Scientist: The target is hydrogenase 3 maturation protease from Methanocella, with this sequence: MDRFSGLEAKLKARVGDLSPEKVVFVGVGNRSRGDDAVGPAVIDMLADRVPQAIDAGPAPENVTGLIKRLKPSAVVFIDALLFRDLPPGTPAIVETGDIRHLGESTHTLSLDVVMEYLKAETGADVFMIGVQPERIADGEGMTPGLETATEKIASAIASALKKG

The starting minibinder is: MTEEQKEITEGLISFIRFLLRNLDSDKPKFSEERLIEIFKEILRHIGEVFPDFVEKIEGGEYNSLEEVKEALKEILEKLEEKMQ

Here is the predicted structure of the unmutated complex.
């Protein structure tokens, strides 16, 4: 099974029965640092395909108020995560408690703390799609492999939210 | 204060209250060491607003939960005053 079809199936099982208006996708990353742009890039491709897509840039703590006002049933973060043993572009669903064990974040405030805060405040199902980067480097665009992964992740998300 | 600054400040107030609830909880979400780390991350984010706290981190220390709890309460009080 290809790794993006597996992602679509897991997302459909987890959030596919929720109202699409209540599933909030949040892209996290720095557009100027190579593959660290993957979160925001996925959000760009979701803008006309899902009702709630937020570009948090490198500072997810700044959008928690907006997220809370949406009264979500689920909050899905999309971010680059440096896994030890996955090929570049590989997506994985990561639970809040597993982030620090699975990889390294490049953000000023740890995403796990922001996610735990949102769980406490909203009661929503809060998790992450972590994407293995190939290269994180200042002043560079995304690698071709991560551009491809961005498109496939966005398509998997959009397909998972469709009922029919 | 702009509407954006108000929103960020209100978010920070809410987040500090969340941390204080964790400090008082029978089932905390974060270890003692993690809470001290989180506190220092917060101060680096807002250091220009609260330079006295940043100076204490760099010269003195916040190495116990009691020190962190007292600092969080003081910061919360000052943020709430700014919202007036």

Colleague: Every structure and binding outcome here is a computational prediction, and none is an experimental measurement.

Scientist: Round 1 makes the binder mutations S14D and E41D. What do the original residues touch, and what happens?

Colleague: Ser14, on helix 1, hydrogen-bonds to the target's Lys68, Tyr117 and Glu121, while Glu41, on helix 2, only grazes its Thr108, Leu109 and Ser110. The pair is predicted to be tolerated without gain, so the starting design remains the incumbent, our best so far. Asp14 forms a salt bridge with target Lys68, and Asp41 engages target Leu109 and Ser110, perhaps just offsetting the lost serine bonds.

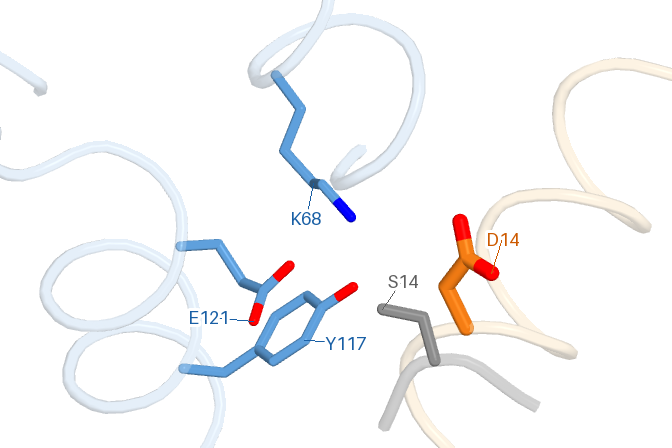
S14D beside target Lys68, Tyr117 and Glu121, with the old side chain gray, the new one orange and target residues blue. Dashes in these pictures mark polar contacts in a single prediction; the text goes by what most predictions agree on, which may be fewer bonds.

Scientist: Round 2 tries E41D alone, at the edge of that target loop.

Colleague: Affinity is expected to stay about the same, and the incumbent stands. This time aspartate merely skims the loop as glutamate does, so shortening the acid probably changes little.

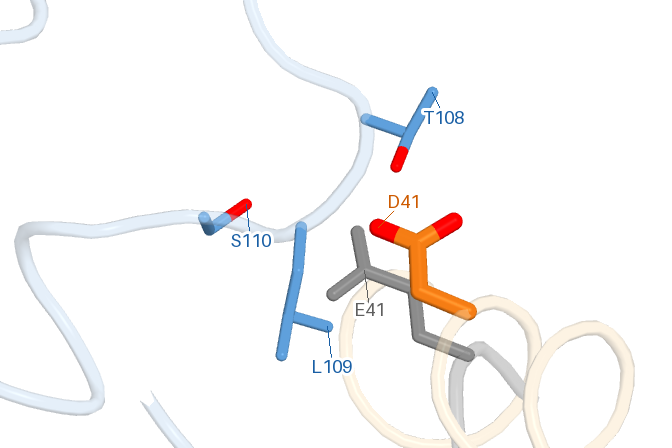
E41D beside target Thr108, Leu109 and Ser110.

Scientist: What about F18W in round 3?

Colleague: Phe18, on helix 1, rests against the target's Glu116, Tyr117 and Ala120. The mutant is expected to be a far stronger binder and becomes the incumbent. Tryptophan meets the same residues, so new partners don't explain the gain. Its larger ring may cover that target helix more fully and bury more surface.

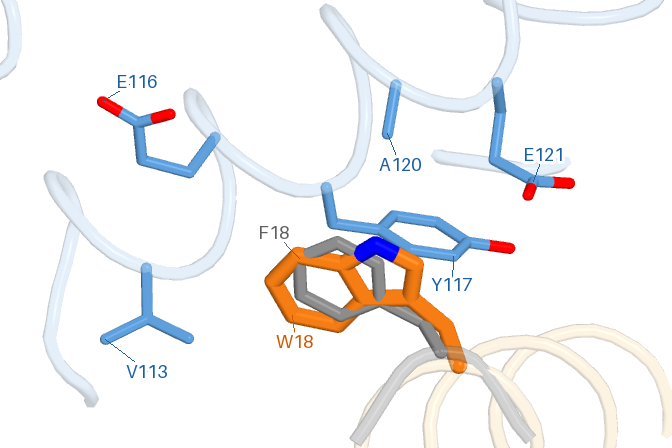
F18W with target Val113, Glu116, Tyr117, Ala120 and Glu121.

Scientist: Round 4 is I8L, where the helix 1 isoleucine lies against the target's Asn62.

Colleague: That is expected to reduce affinity, and Ile8 stays. Leucine still reaches Asn62, so the contacts offer no clear cause. Its different branching may fit less closely.

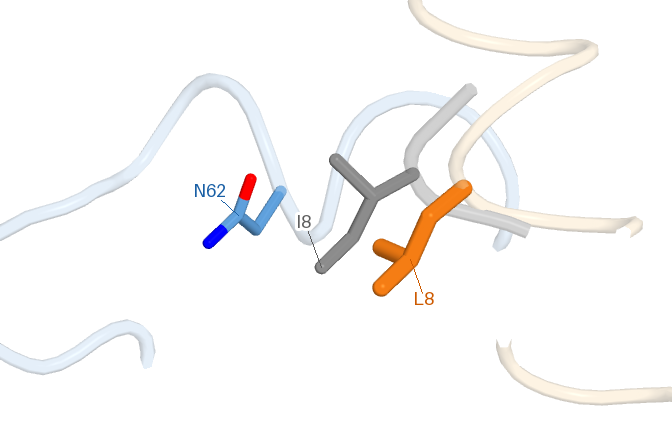
I8L next to target Asn62.

Scientist: And F15H in round 5?

Colleague: Phe15, also on helix 1, sits against the target's Val113 and Tyr117. Histidine is predicted to be severely damaging and is dropped. It keeps only Tyr117, and the binder's Phe30 loses Val113 as well. A smaller, more polar ring probably covers this hydrophobic patch poorly.

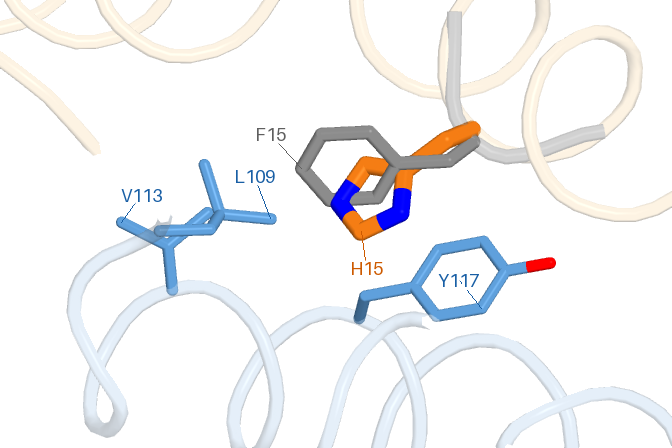
F15H with target Leu109, Val113 and Tyr117.

Scientist: Round 6 returns to the isoleucine touching target Asn62, with I8V.

Colleague: This design is predicted to bind worse, so Ile8 stays again. Valine retains Asn62, though a salt bridge between binder Glu37 and target Arg100 disappears. Taken with leucine, this suggests that both the size and the shape of isoleucine matter.

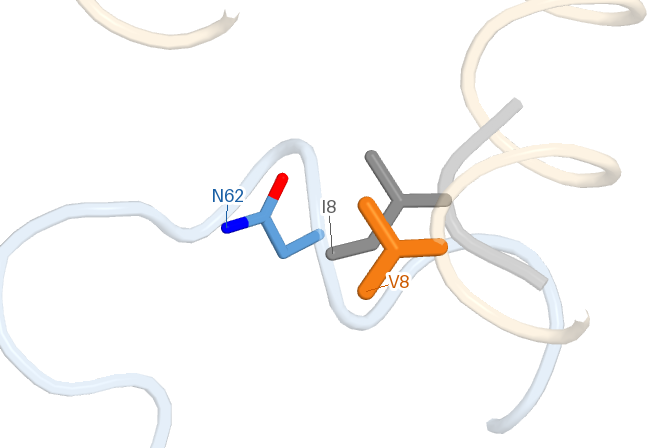
I8V next to target Asn62.

Scientist: In round 7, E7D shortens the helix 1 glutamate that forms a salt bridge with target Arg69. Does that matter?

Colleague: The two designs are about level by the score, and Glu7 remains. Aspartate makes the same bridge, so either length apparently reaches the flexible arginine.

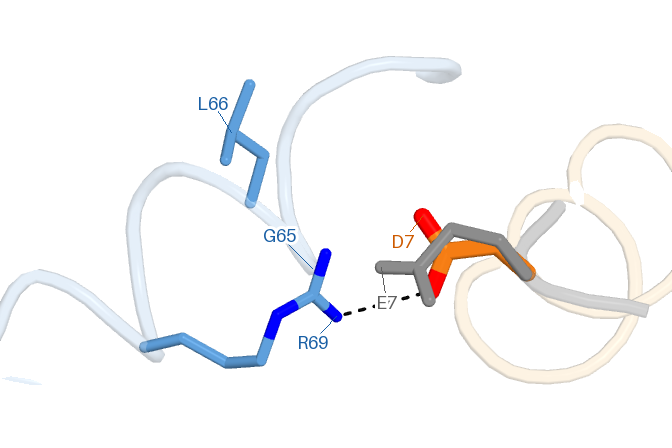
E7D near target Gly65, Leu66 and Arg69.

Scientist: What does F30Y do in round 8?

Colleague: Phe30, in a binder loop, leans on the target's Val113 and Glu116. The mutation is expected to enhance affinity and joins Trp18 in the incumbent. Tyrosine keeps Val113, leaves Glu116, and hydrogen-bonds to target Arg100 and Asp112. Its hydroxyl plausibly suits the charged rim of the hydrophobic patch. Other contacts shift too, including relief of a close approach between binder Arg34 and the similarly charged Arg100.

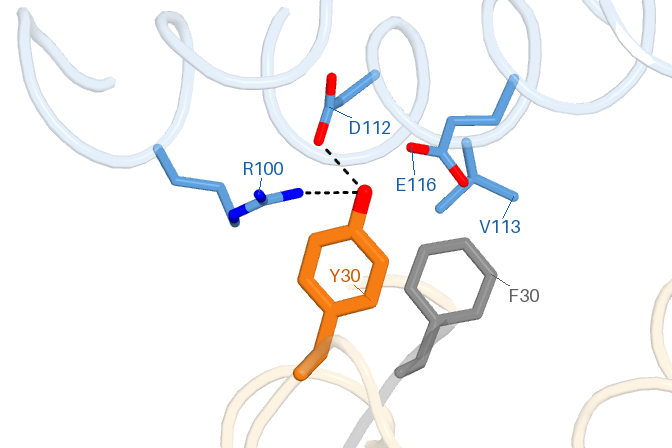
F30Y among target Arg100, Asp112, Val113 and Glu116.

Scientist: Round 9 combines G11N and S64N.

Colleague: Gly11, on helix 1, scarcely reaches the target's Thr64, Gly65 and Tyr117, and the binder's loop residue Ser64 has no lasting target contact. The result is expected to be a weaker binder and is set aside. Asn11 hydrogen-bonds to the target backbone at Asn62 and Gly65, while binder Asn64 stays uninvolved. However, binder Glu7 loses its packing against target Gly65, Leu66 and Arg69, which may outweigh the new bonds.

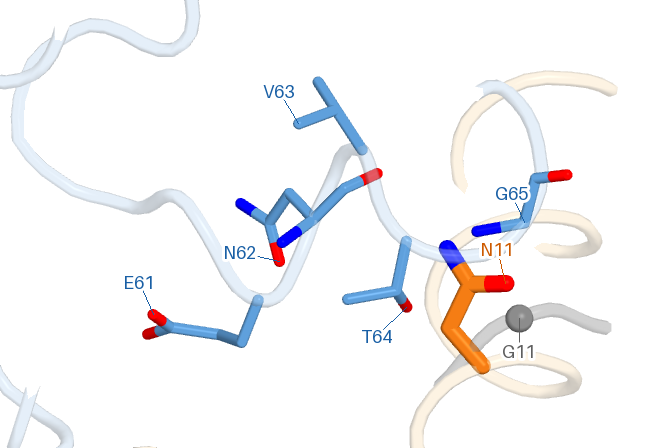
G11N beside the target stretch from Glu61 to Gly65.

Scientist: How does H45K fare in round 10?

Colleague: His45, on helix 2, touches the target's Ala59 and hydrogen-bonds to its Glu61 and Pro58 backbone. The lysine version is inferior by the score and isn't kept. Lys45 only lies against Glu61, so it seems to give up histidine's hydrogen bonds without replacing them.

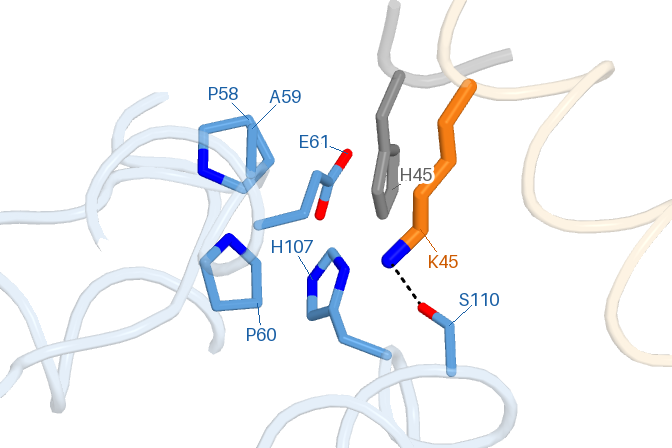
H45K near target Pro58, Ala59, Pro60 and Glu61.

Scientist: Round 11 is S14A, removing the hydroxyl that now bonds to target Lys68 and Tyr117.

Colleague: That is predicted to be tolerated, with no change of incumbent. Alanine makes only glancing contact with those residues, suggesting that serine's bonds add little. Exposed hydrogen bonds often just replace bonds to water.

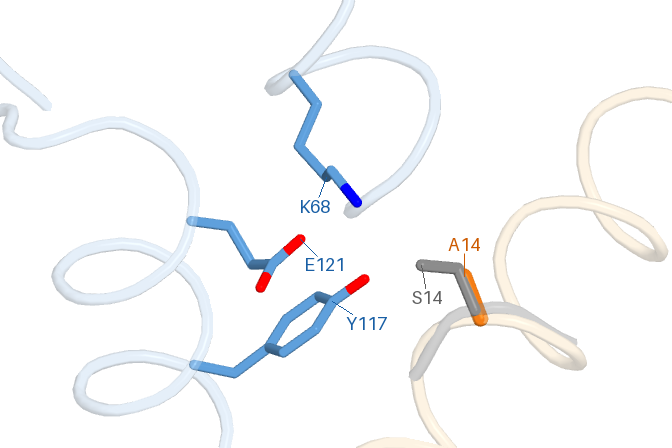
S14A with target Lys68, Tyr117 and Glu121.

Scientist: Round 12 takes G11N alone, at the glycine skimming target Thr64, Gly65 and Tyr117.

Colleague: It is predicted to be damaging, and the incumbent holds. The backbone bonds to target Asn62 and Gly65 reappear, and binder Glu7 again loses its packing. The setback in round 9 therefore needn't involve S64N. In this pose, making room for asparagine may cost more than it returns.

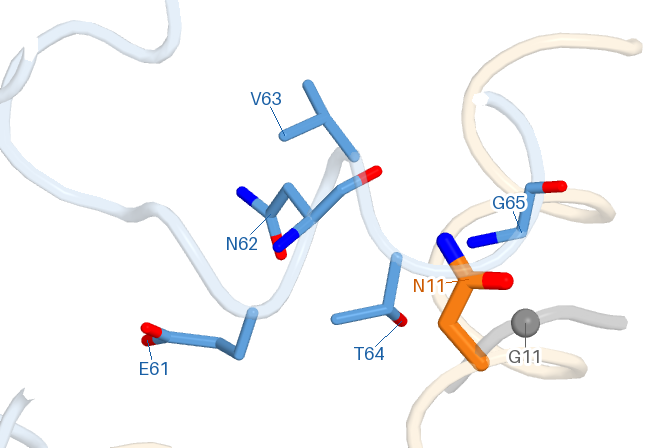
G11N with target Glu61, Asn62, Val63, Thr64 and Gly65.

Scientist: Round 13 pairs I42L with H45K, both on helix 2.

Colleague: Ile42 contacts the target's Ser110, and His45 its Pro58, Ala59 and Glu61. The pair is expected to reduce affinity and is discarded. Lys45 now forms a salt bridge with Glu61, but Leu42 leaves Ser110 and hardly reaches target Leu109. The bridge apparently cannot repay the lost contacts.

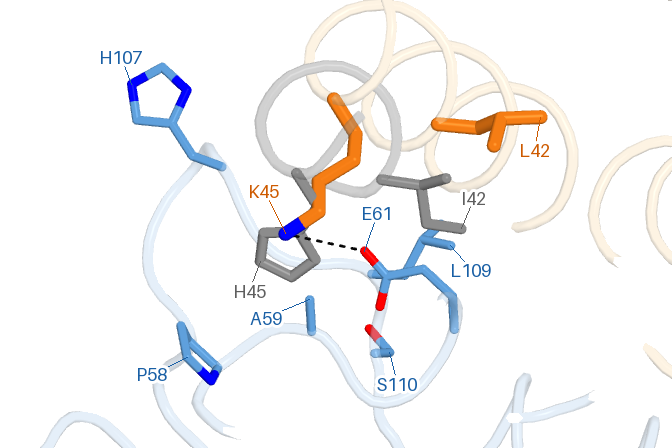
H45K and I42L near target Pro58, Ala59, Glu61, Leu109 and Ser110.

Scientist: What of E7L with H45N in round 14?

Colleague: Binder Glu7 lies along target Gly65 and Leu66 and pairs with Arg69, while His45 still holds the target's Pro58, Ala59 and Glu61. The mutant is predicted to bind about equally well, so neither change is carried forward. Leu7 rests on Leu66 and Arg69 without a salt bridge, and Asn45 keeps Ala59 and a hydrogen bond to Glu61. Each may preserve enough contact, though opposing effects could also cancel.

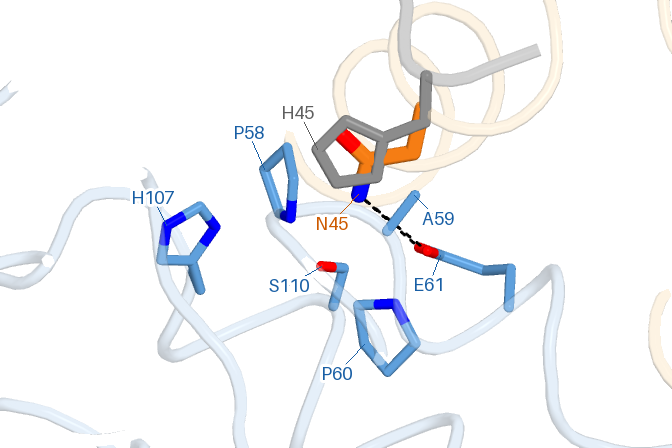
H45N near target Pro58, Ala59, Pro60 and Glu61.

Scientist: Round 15 puts G11N and H45K together.

Colleague: Gly11 starts in faint contact with target Thr64, Gly65 and Tyr117, and His45 on target Pro58, Ala59 and Glu61. The combination is predicted to be advantageous and becomes the incumbent, although each mutation alone is inferior by the score. The binder shifts its pose. Asn11 bonds to the target backbone at Asn62 and Gly65, while Lys45 forms a salt bridge with Glu61, hydrogen-bonds to Asn62 and touches target Thr108. Binder Phe15 also gains target Leu109. Glu7 still loses its packing, but the new pose may compensate by letting both new side chains engage around Asn62.

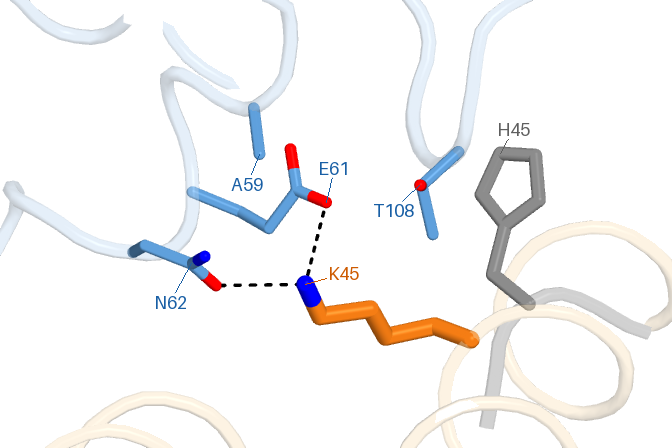
H45K with target Ala59, Glu61, Asn62 and Thr108, the old binder laid onto the new pose.

Scientist: Round 16 is F15Y, at the ring now covering target Leu109, Val113 and Tyr117.

Colleague: Little change in affinity is expected, and Phe15 stays. Tyrosine trades Leu109 for target Val114 and keeps the others. Unlike histidine, it retains a six-membered aromatic ring, which is probably what this patch favors.

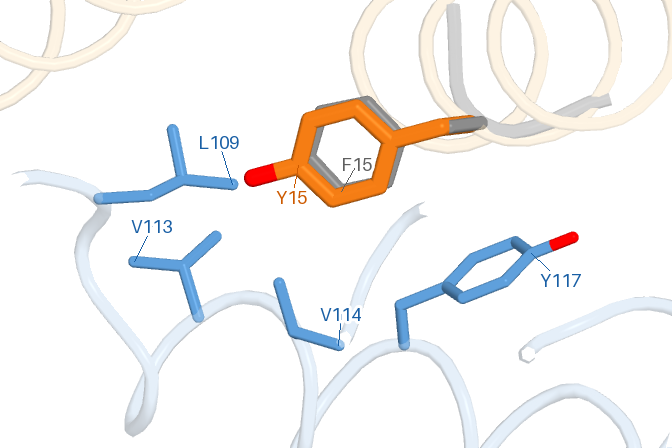
F15Y among target Leu109, Val113, Val114 and Tyr117.

Scientist: And I57L with E61T in round 17?

Colleague: Ile57 is on helix 3, and this Glu61 is the binder's own, in a loop. Neither keeps contact with the target. The pair is predicted to be tolerated, leaving the incumbent in place. The replacements also stay off the interface, which likely explains the indifference.

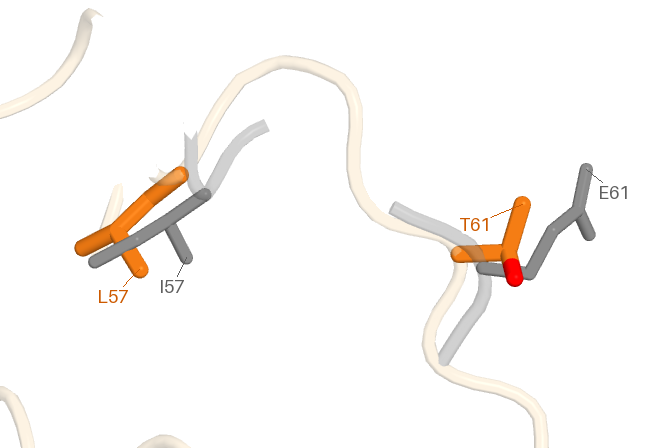
I57L and E61T, with no target residue close enough to draw.

Scientist: Round 18 is N11D, at the asparagine bonded to the backbone of target Asn62 and Gly65.

Colleague: This design is predicted to bind far worse, so Asn11 stays. Aspartate instead hydrogen-bonds to target Thr64 and Tyr117 and forms a salt bridge with Lys68. Meanwhile binder Ile8 loses Asn62, and binder Ser14 loses its bonds to Lys68 and Tyr117. Aspartate lacks the amide's hydrogen-bond donor, and partly burying its charge may cost more than the bridge repays.

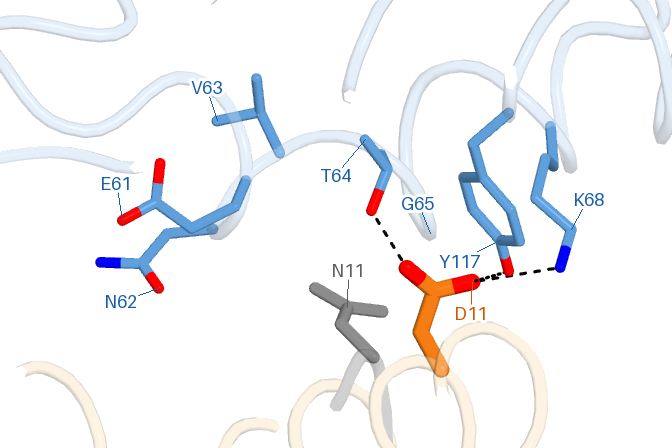
N11D with target Asn62, Thr64, Gly65, Lys68 and Tyr117.

Scientist: Which design is best overall?

Colleague: The round 15 design, carrying G11N, F18W, F30Y and H45K. It is expected to be a far stronger binder than the start, and its interface is modelled with confidence.

Its sequence is: MTEEQKEITENLISFIRWLLRNLDSDKPKYSEERLIEIFKEILRKIGEVFPDFVEKIEGGEYNSLEEVKEALKEILEKLEEKMQ

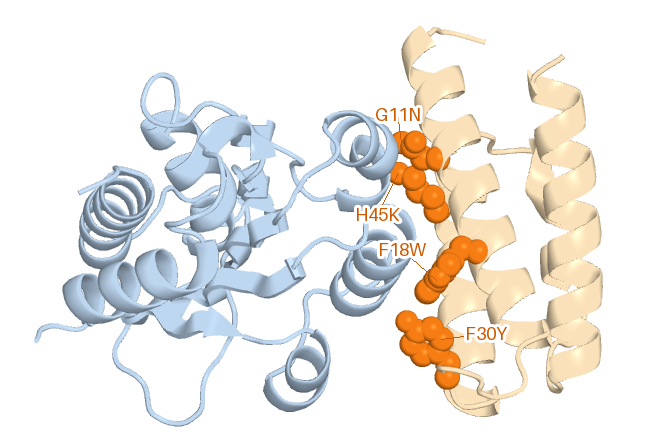
The final complex, with the target pale blue, the binder pale orange and side chains that differ from the start as orange spheres.

Scientist: So what does this target want from a binder?

Colleague: The predictions favor aromatic cover around the target's Val113 and Tyr117, with tryptophan at binder position 18 and phenylalanine or tyrosine at 15. Tyrosine is preferred at 30, although its hydrogen bonds don't persist in the final pose. Around target Glu61 and Asn62, they favor isoleucine at 8, plus asparagine at 11 and lysine at 45 introduced together. Binder Arg21, Lys29, Arg34 and Glu37 add modelled salt bridges to target Glu121, Glu116, Asp112 and Arg100 respectively, though no round tests them directly.

Binder positions 7, 14 and 41 appear more forgiving. The predictions argue against histidine at 15, aspartate at 11, leucine or valine at 8, and either half of the Asn11 and Lys45 pair without the other.